# Tuning a minibinder against a bacterial polyketide cyclase

The target is a bacterial polyketide cyclase.

Target sequence: MKSYEVHRHIEAEPAVVWAALTDSDRLIAADTGIQRIDGRMELGDTFTLWSEAVPGRGFKTRVTLREAPLRMVWEGGLPAGLFRGVRSFTLTPSAGGTDFVMREEFTGPMLALIWRNMPDLQPHFDTFAEGLGRTTEATR

Starting binder sequence: MRALLIALPIALRLLRIAEYYKYRYENMDDGDDDDAVYADQYGVYGELILKEVIRRMREQAAQQ

Predicted structure:
Amino acid sequence: MKSYEVHRHIEAEPAVVWAALTDSDRLIAADTGIQRIDGRMELGDTFTLWSEAVPGRGFKTRVTLREAPLRMVWEGGLPAGLFRGVRSFTLTPSAGGTDFVMREEFTGPMLALIWRNMPDLQPHFDTFAEGLGRTTEATR
Amino acid sequence: MRALLIALPIALRLLRIAEYYKYRYENMDDGDDDDAVYADQYGVYGELILKEVIRRMREQAAQQ
């Protein structure tokens, strides 16, 4: 298993952070690195995601968990479990705001053949958390 | 080597699937934007796997 993770304390309540996290237009406007989202982010929905991590290429993404205002999970990859990315968003109430964690875990038999040539996602995770923090702290 | 003999056909199959979706998007009356997305996805993963398979085969040849 390979993974990426970012942590950020955000000076806004979980419900405020959640509203921004689940608003695709706001994510795009907030310099999170999200370029386009086509579709809804409701439980069980599939949407298409474009990000700066792989410019110009869209990826089908399914919402497999949505527990407002605290947790959401996105899943993508190849069928039959050949390669699977599971991205989780966790909002935990804490003093002065929210502890935000975004984590993605990659699994499947093709992972060893994909990983070396995958772009390094850590800067994109950092940019996402920073943009989310800025847009939500501005509207405290 | 046995893992590479399995991985190469998988990578090639993914790229053929990408070509099929690209053909649908460009040529078929019922082609749509979802076809373009699938072409992108299968293309990306097929290319990544193929690139790594070739790299490992070159490494094995250089060690002989």
């Amino acid at each position: 298993m390979k993974s990426y993770e970012v942590h950020r304390h955000i000076e806004a309540e979980p419900a405020v952070v959640w509203a921004a996290l689940t608003d695709s237009d706001r994510l795009i406007a907030a310099d999170t690195g999200i370029q386009r989202i086509d579709g809804r982010m409701e439980l069980g929905d599939t949407f298409t995601l474009w990000s700066e991590a792989v410019p110009g290429r869209g990826f089908k993404t399914r919402v497999t968990l949505r527990e407002a205002p605290l947790r959401m999970v996105w899943e993508g990859g190849l069928p039959a479990g050949l390669f699977r990315g599971v991205r989780s968003f966790t909002l935990t109430p804490s003093a002065g705001g929210t502890d935000f964690v975004m984590r993605e875990e990659f699994t499947g038999p093709m992972l060893a053949l994909i990983w070396r040539n995958m772009p390094d996602l850590q800067p994109h995770f950092d940019t996402f958390a920073e943009g989310l923090g800025r847009t939500t702290e501005a509207t405290r | 080597m046995r893992a590479l003999l399995i991985a190469l056909p998988i990578a090639l199959r993914l790229l053929r699937i990408a070509e099929y979706y690209k053909y649908r998007y460009e040529n078929m009356d019922d082609g749509d934007d979802d076809d373009a997305v699938y072409a992108d996805q299968y293309g990306v993963y097929g290319e990544l796997i193929l690139k790594e398979v070739i790299r490992r085969m070159r490494e094995q040849a250089a060690q002989q």

All structures and outcomes here are computed predictions, untested by experiment.

## Design 1

The binder receives Y to W at position 38, V to E at 44, L to V at 48 and I to L at 49. Predicted binding is greatly reduced, so the start remains the running best. Binder V44 originally lies against target R57 and F59, and I49 against target M110, L113 and I114. A charge beside F59 may be costly, but the variant has no reliable pose to inspect.

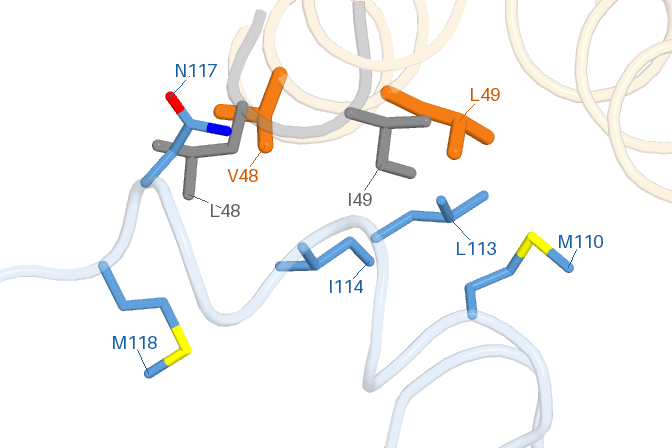
I to L at 49 and L to V at 48 near target M110, L113, I114 and N117, with old side chains gray, new ones orange and target residues blue. The close-ups each come from a single predicted structure, whose polar contacts are dashed; a bond that most other predictions lack is treated as absent in the text.

## Design 2

The substitutions are P to A at position 9, D to E at 29, L to D at 48 and L to Y at 50. The design ranks far lower, and its placement is uncertain. Of the replaced residues, only L48 has a steady partner, target N117, so a short, charged side chain at 48 is the likeliest problem.

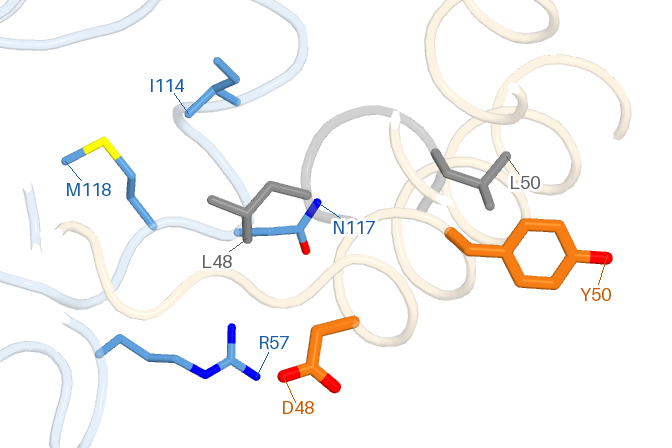
L to D at 48 and L to Y at 50, overlaid on the earlier pose, with target R57, I114 and N117.

## Design 3

This design combines A to V at position 7, Y to H at 45, I to Y at 49 and R to M at 56. The calculation strongly disfavors it and finds no dependable pose. Binder Y45 normally nestles among target F59, G77, L78 and F83. Histidine may be too polar for that patch, and tyrosine too bulky at 49.

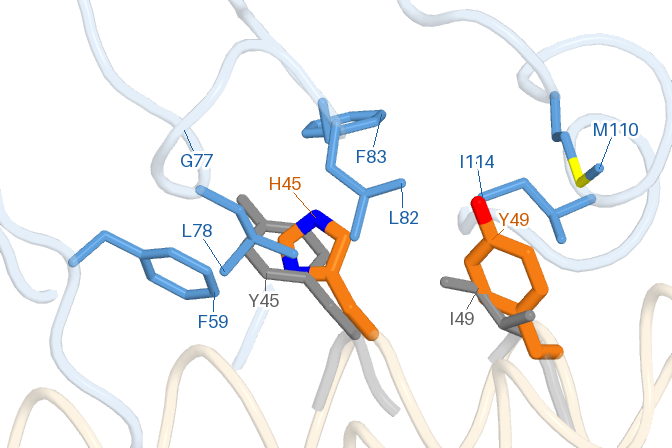
Y to H at 45 and I to Y at 49 near target F59, L78, F83 and M110.

## Design 4

Next come D to Q at position 34, V to H at 37 and E to M at 52. The modelled interaction gets much weaker, with no settled arrangement. The substitutions remove the groups forming a salt bridge to target K60 and a hydrogen bond to target N117. Histidine may also crowd valine's seat on target T48 and W50.

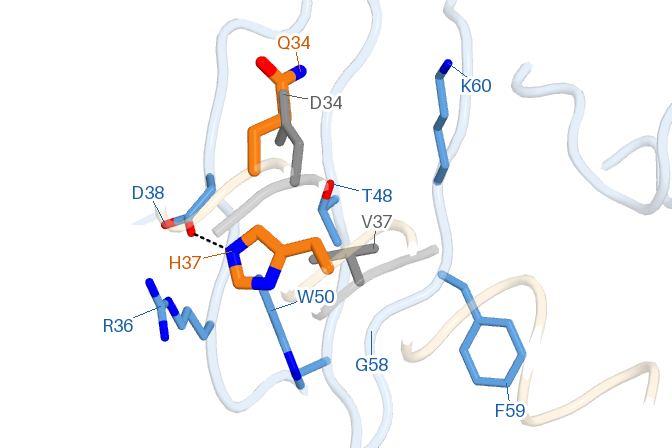
V to H at 37 and D to Q at 34 near target T48, W50 and K60.

## Design 5

The binder takes D to E at position 33, G to L at 43 and V to I at 44. Predicted binding is improved, making this the running best. Where D33 had no steady partner, the longer E33 forms a salt bridge with target R36, despite target D38 nearby. I44 retains valine's contacts with target R57 and F59. L43 makes no lasting contact but may stabilize the helix better than glycine. Any of the three could contribute.

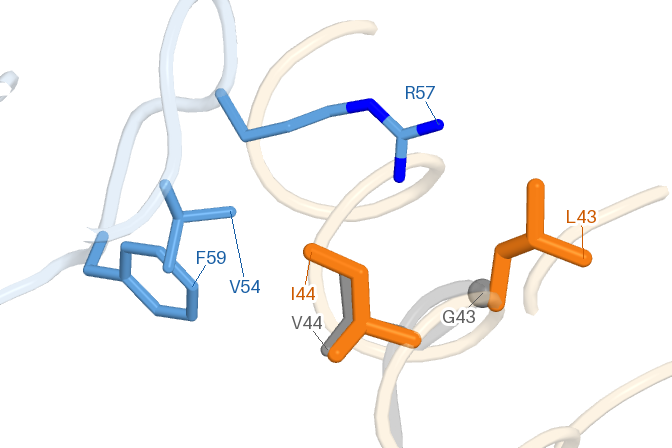
V to I at 44 and G to L at 43 near target V54, R57 and F59.

## Design 6

The substitutions are V to L at position 37, Y to E at 38 and I to W at 49. The result is far inferior to design 5 by the score and cannot be placed reliably. Binder V37 and I49 already rest against the target, so larger replacements may not fit. The ring lying against target K60 also disappears.

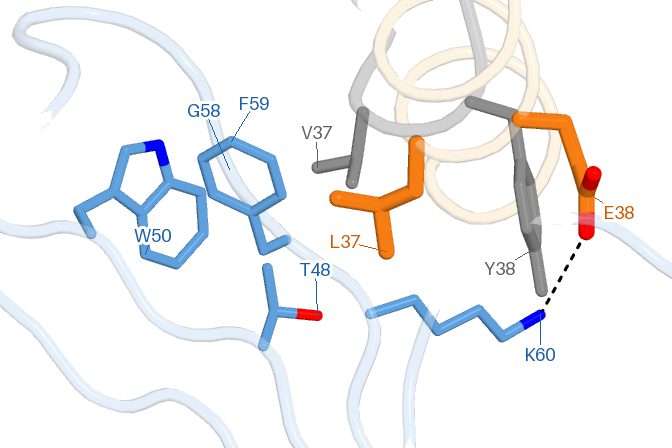
V to L at 37 and Y to E at 38 near target T48, W50 and K60.

## Design 7

Here E to D at position 33 joins V to E at 37, Y to F at 45 and R to K at 55. The design ranks far lower, without a trustworthy pose. Charge at valine's seat beside target W50 is a plausible cause, and the shorter D33 may no longer reach target R36.

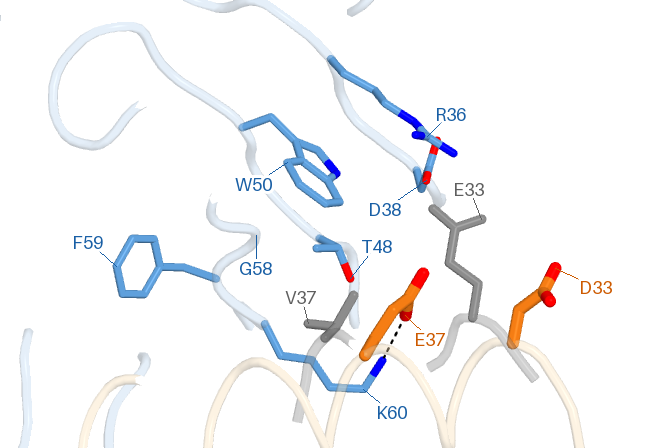
V to E at 37 and E to D at 33 near target R36, W50 and K60.

## Design 8

This design carries D to P at position 29, I to V at 44, L to W at 48 and L to Y at 50. The modelled interaction gets stronger, and all four pass into the running best. Binder L48 touched only target N117. The broad ring of W48 spreads across target V54, I114, N117, M118 and P119, and the residue forms backbone hydrogen bonds with N117. That probably explains the gain, since V44 keeps the same partners and P29 and Y50 have no steady ones.

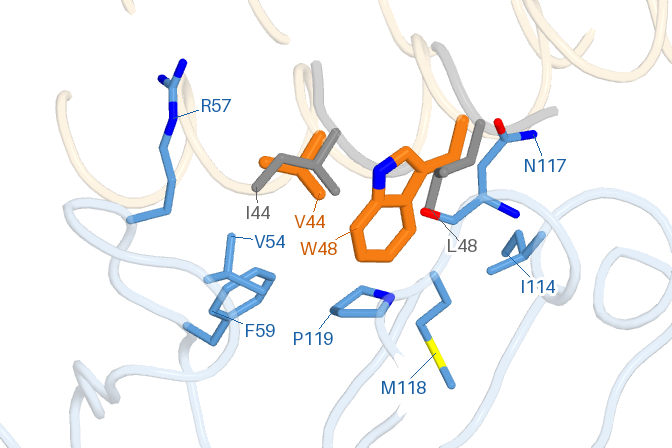
L to W at 48 and I to V at 44 near target V54, F59, N117, M118 and P119.

## Design 9

The binder receives Q to H at position 41, E to Y at 52 and R to P at 55. Relative to design 8, predicted binding is sharply reduced, and no clear pose emerges. Histidine may fail to reproduce the hydrogen bond from Q41 to the backbone of target K60, while proline probably distorts the helix facing target R116.

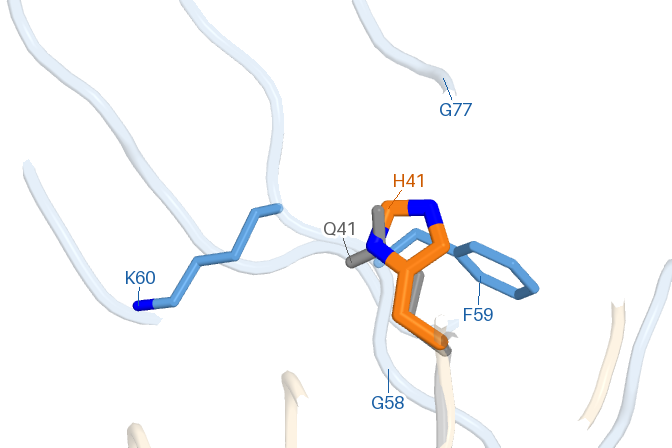
Q to H at 41, overlaid on the earlier pose, near target F59, K60 and G77.

## Design 10

Next are V to M at position 37, E to L at 52 and R to V at 56. The calculation strongly disfavors them and leaves the docking uncertain. Methionine may be too long for the site on target T48 and W50, and leucine removes a negative charge beside target R116.

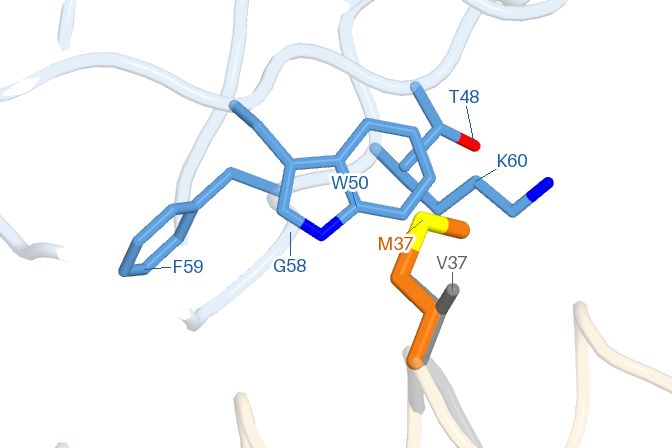
V to M at 37, overlaid on the earlier pose, near target T48, W50 and K60.

## Design 11

The substitutions are P to S at position 9, K to R at 22, M to E at 28 and R to L at 56. The design ranks higher and becomes the running best. The contacts do not explain why: L56 loses arginine's hydrogen bond to the backbone of target A112 and only grazes target L113, while the others have no steady partners. Removing proline from the first helix may help the fold.

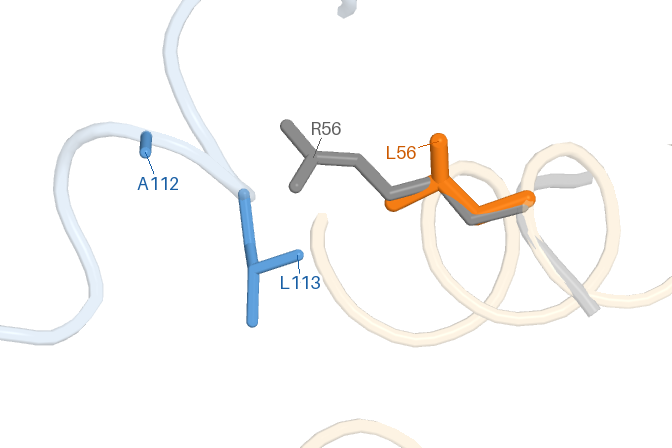
R to L at 56 near target A112 and L113.

## Design 12

This design combines L to F at position 14, E to Q at 33, Y to R at 45 and I to V at 49. By the score it is far inferior to design 11, with no credible pose. Arginine probably suits the nonpolar patch around target F59 and F83 poorly, and neutral Q33 cannot keep the salt bridge to target R36.

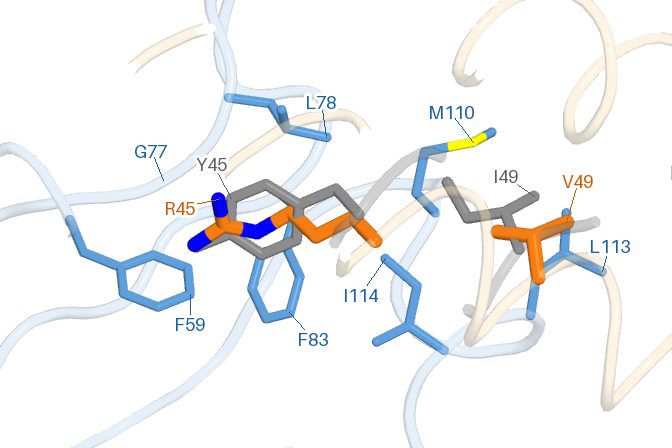
Y to R at 45 and I to V at 49 near target F59, L78, F83 and I114.

## Design 13

The binder takes R to A at position 13, W to A at 48 and Q to R at 63. Predicted binding is reduced. A48 keeps contact with target I114 and a backbone hydrogen bond to target N117, but gives up the rest of tryptophan's footprint. Binder D40 also loses its salt bridge to target R57. Positions 13 and 63 lack steady contacts, so the missing ring is the likely cause.

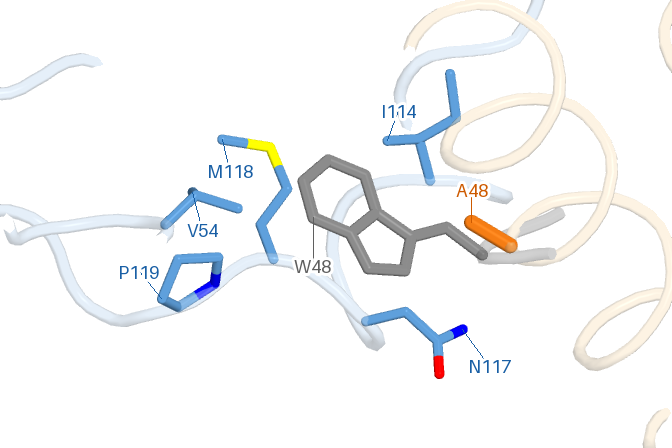
W to A at 48 near target V54, I114, N117, M118 and P119.

## Design 14

Here A to E at position 7 accompanies D to E at 34 and D to Y at 40. The modelled interaction gets far weaker, and its geometry is unresolved. Tyrosine cannot replace the salt bridge from D40 to target R57, and E7 may bring charge near nonpolar target L113.

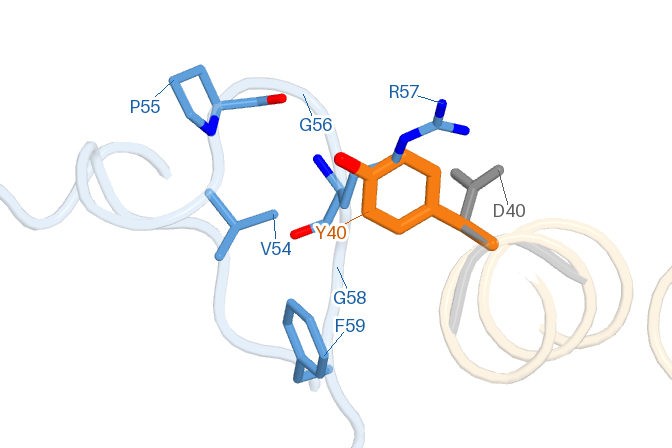
D to Y at 40, overlaid on the earlier pose, near target G56, R57 and G58.

## Design 15

The substitutions are L to F at position 43, W to F at 48 and E to M at 52. The design ranks far lower. F48 loses target V54, P119 and the hydrogen bonds to N117. M52 still touches target L113 and R116 but forfeits the salt bridge to R116, while position 43 only brushes target R57 either way. Binder D40, V53 and R55 also lose packing. Since the design with alanine at 48 suffers less, losing E52 may matter considerably.

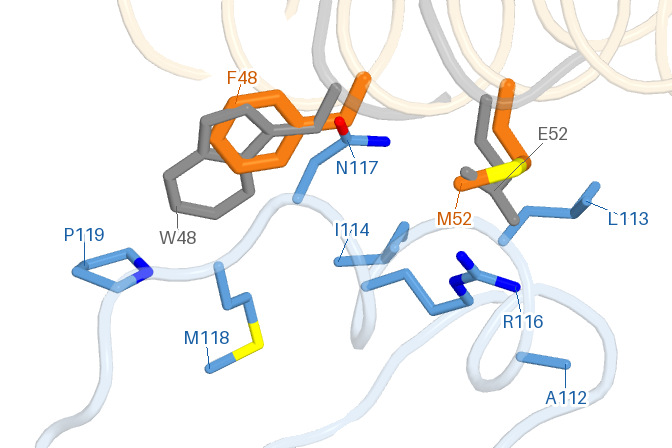
W to F at 48 and E to M at 52 near target L113, R116, N117 and M118.

## Design 16

This design carries D to Y at position 34, V to Y at 37, Y to W at 42 and Y to H at 45. It is heavily disfavored by the calculation and lacks a convincing pose. The acid paired with target K60 is gone, larger rings may crowd target W50 and P79, and histidine may again suit the nonpolar patch poorly.

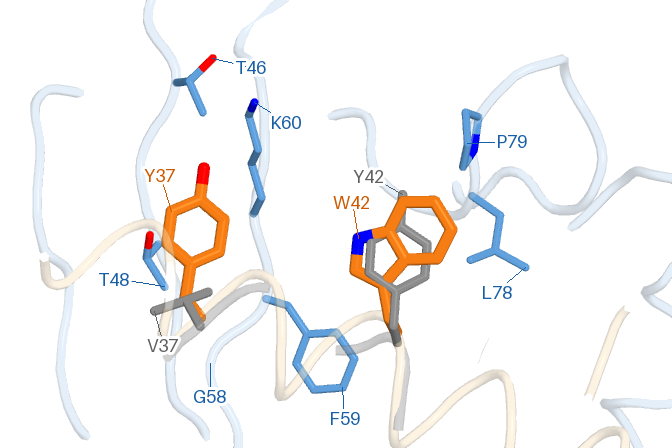
V to Y at 37 and Y to W at 42 near target T48, K60, L78 and P79.

## What the target wants

Design 11 is the overall best and ranks far above the start. It accumulates the substitutions of designs 5, 8 and 11, with position 44 back at valine.

Final binder sequence: MRALLIALSIALRLLRIAEYYRYRYENEPDGDEDDAVYADQYLVYGEWIYKEVIRLMREQAAQQ

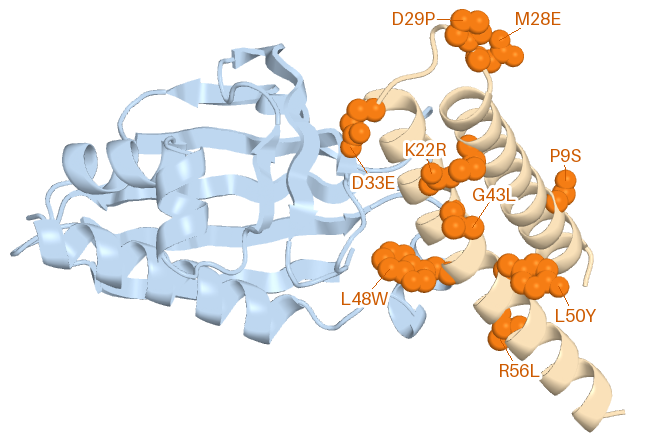
The final complex, with the target pale blue, the binder pale orange and side chains that differ from the start as orange spheres.

The predictions favor a binder whose second helix presents a closely fitted nonpolar face. Compact V37 sits on target T48 and W50, aromatic Y45 on target F59, L78 and F83, and branched I49 on target M110, L113 and I114. Tryptophan appears best among the residues tried at 48, combining broad packing with hydrogen bonding at target N117. Position 44 accepts valine or isoleucine.

Around this face, the favored designs keep Q41 hydrogen bonded to the target backbone and match acids to target bases: binder E33 with R36, D34 with K60, D40 with R57 and E52 with R116.

The predictions disfavor designs that enlarge 37, shrink 48, replace Y45 or I49, neutralize those acids, or put charge or proline into the packed face. Because every substitution comes with others, these preferences remain inferences from recurring patterns.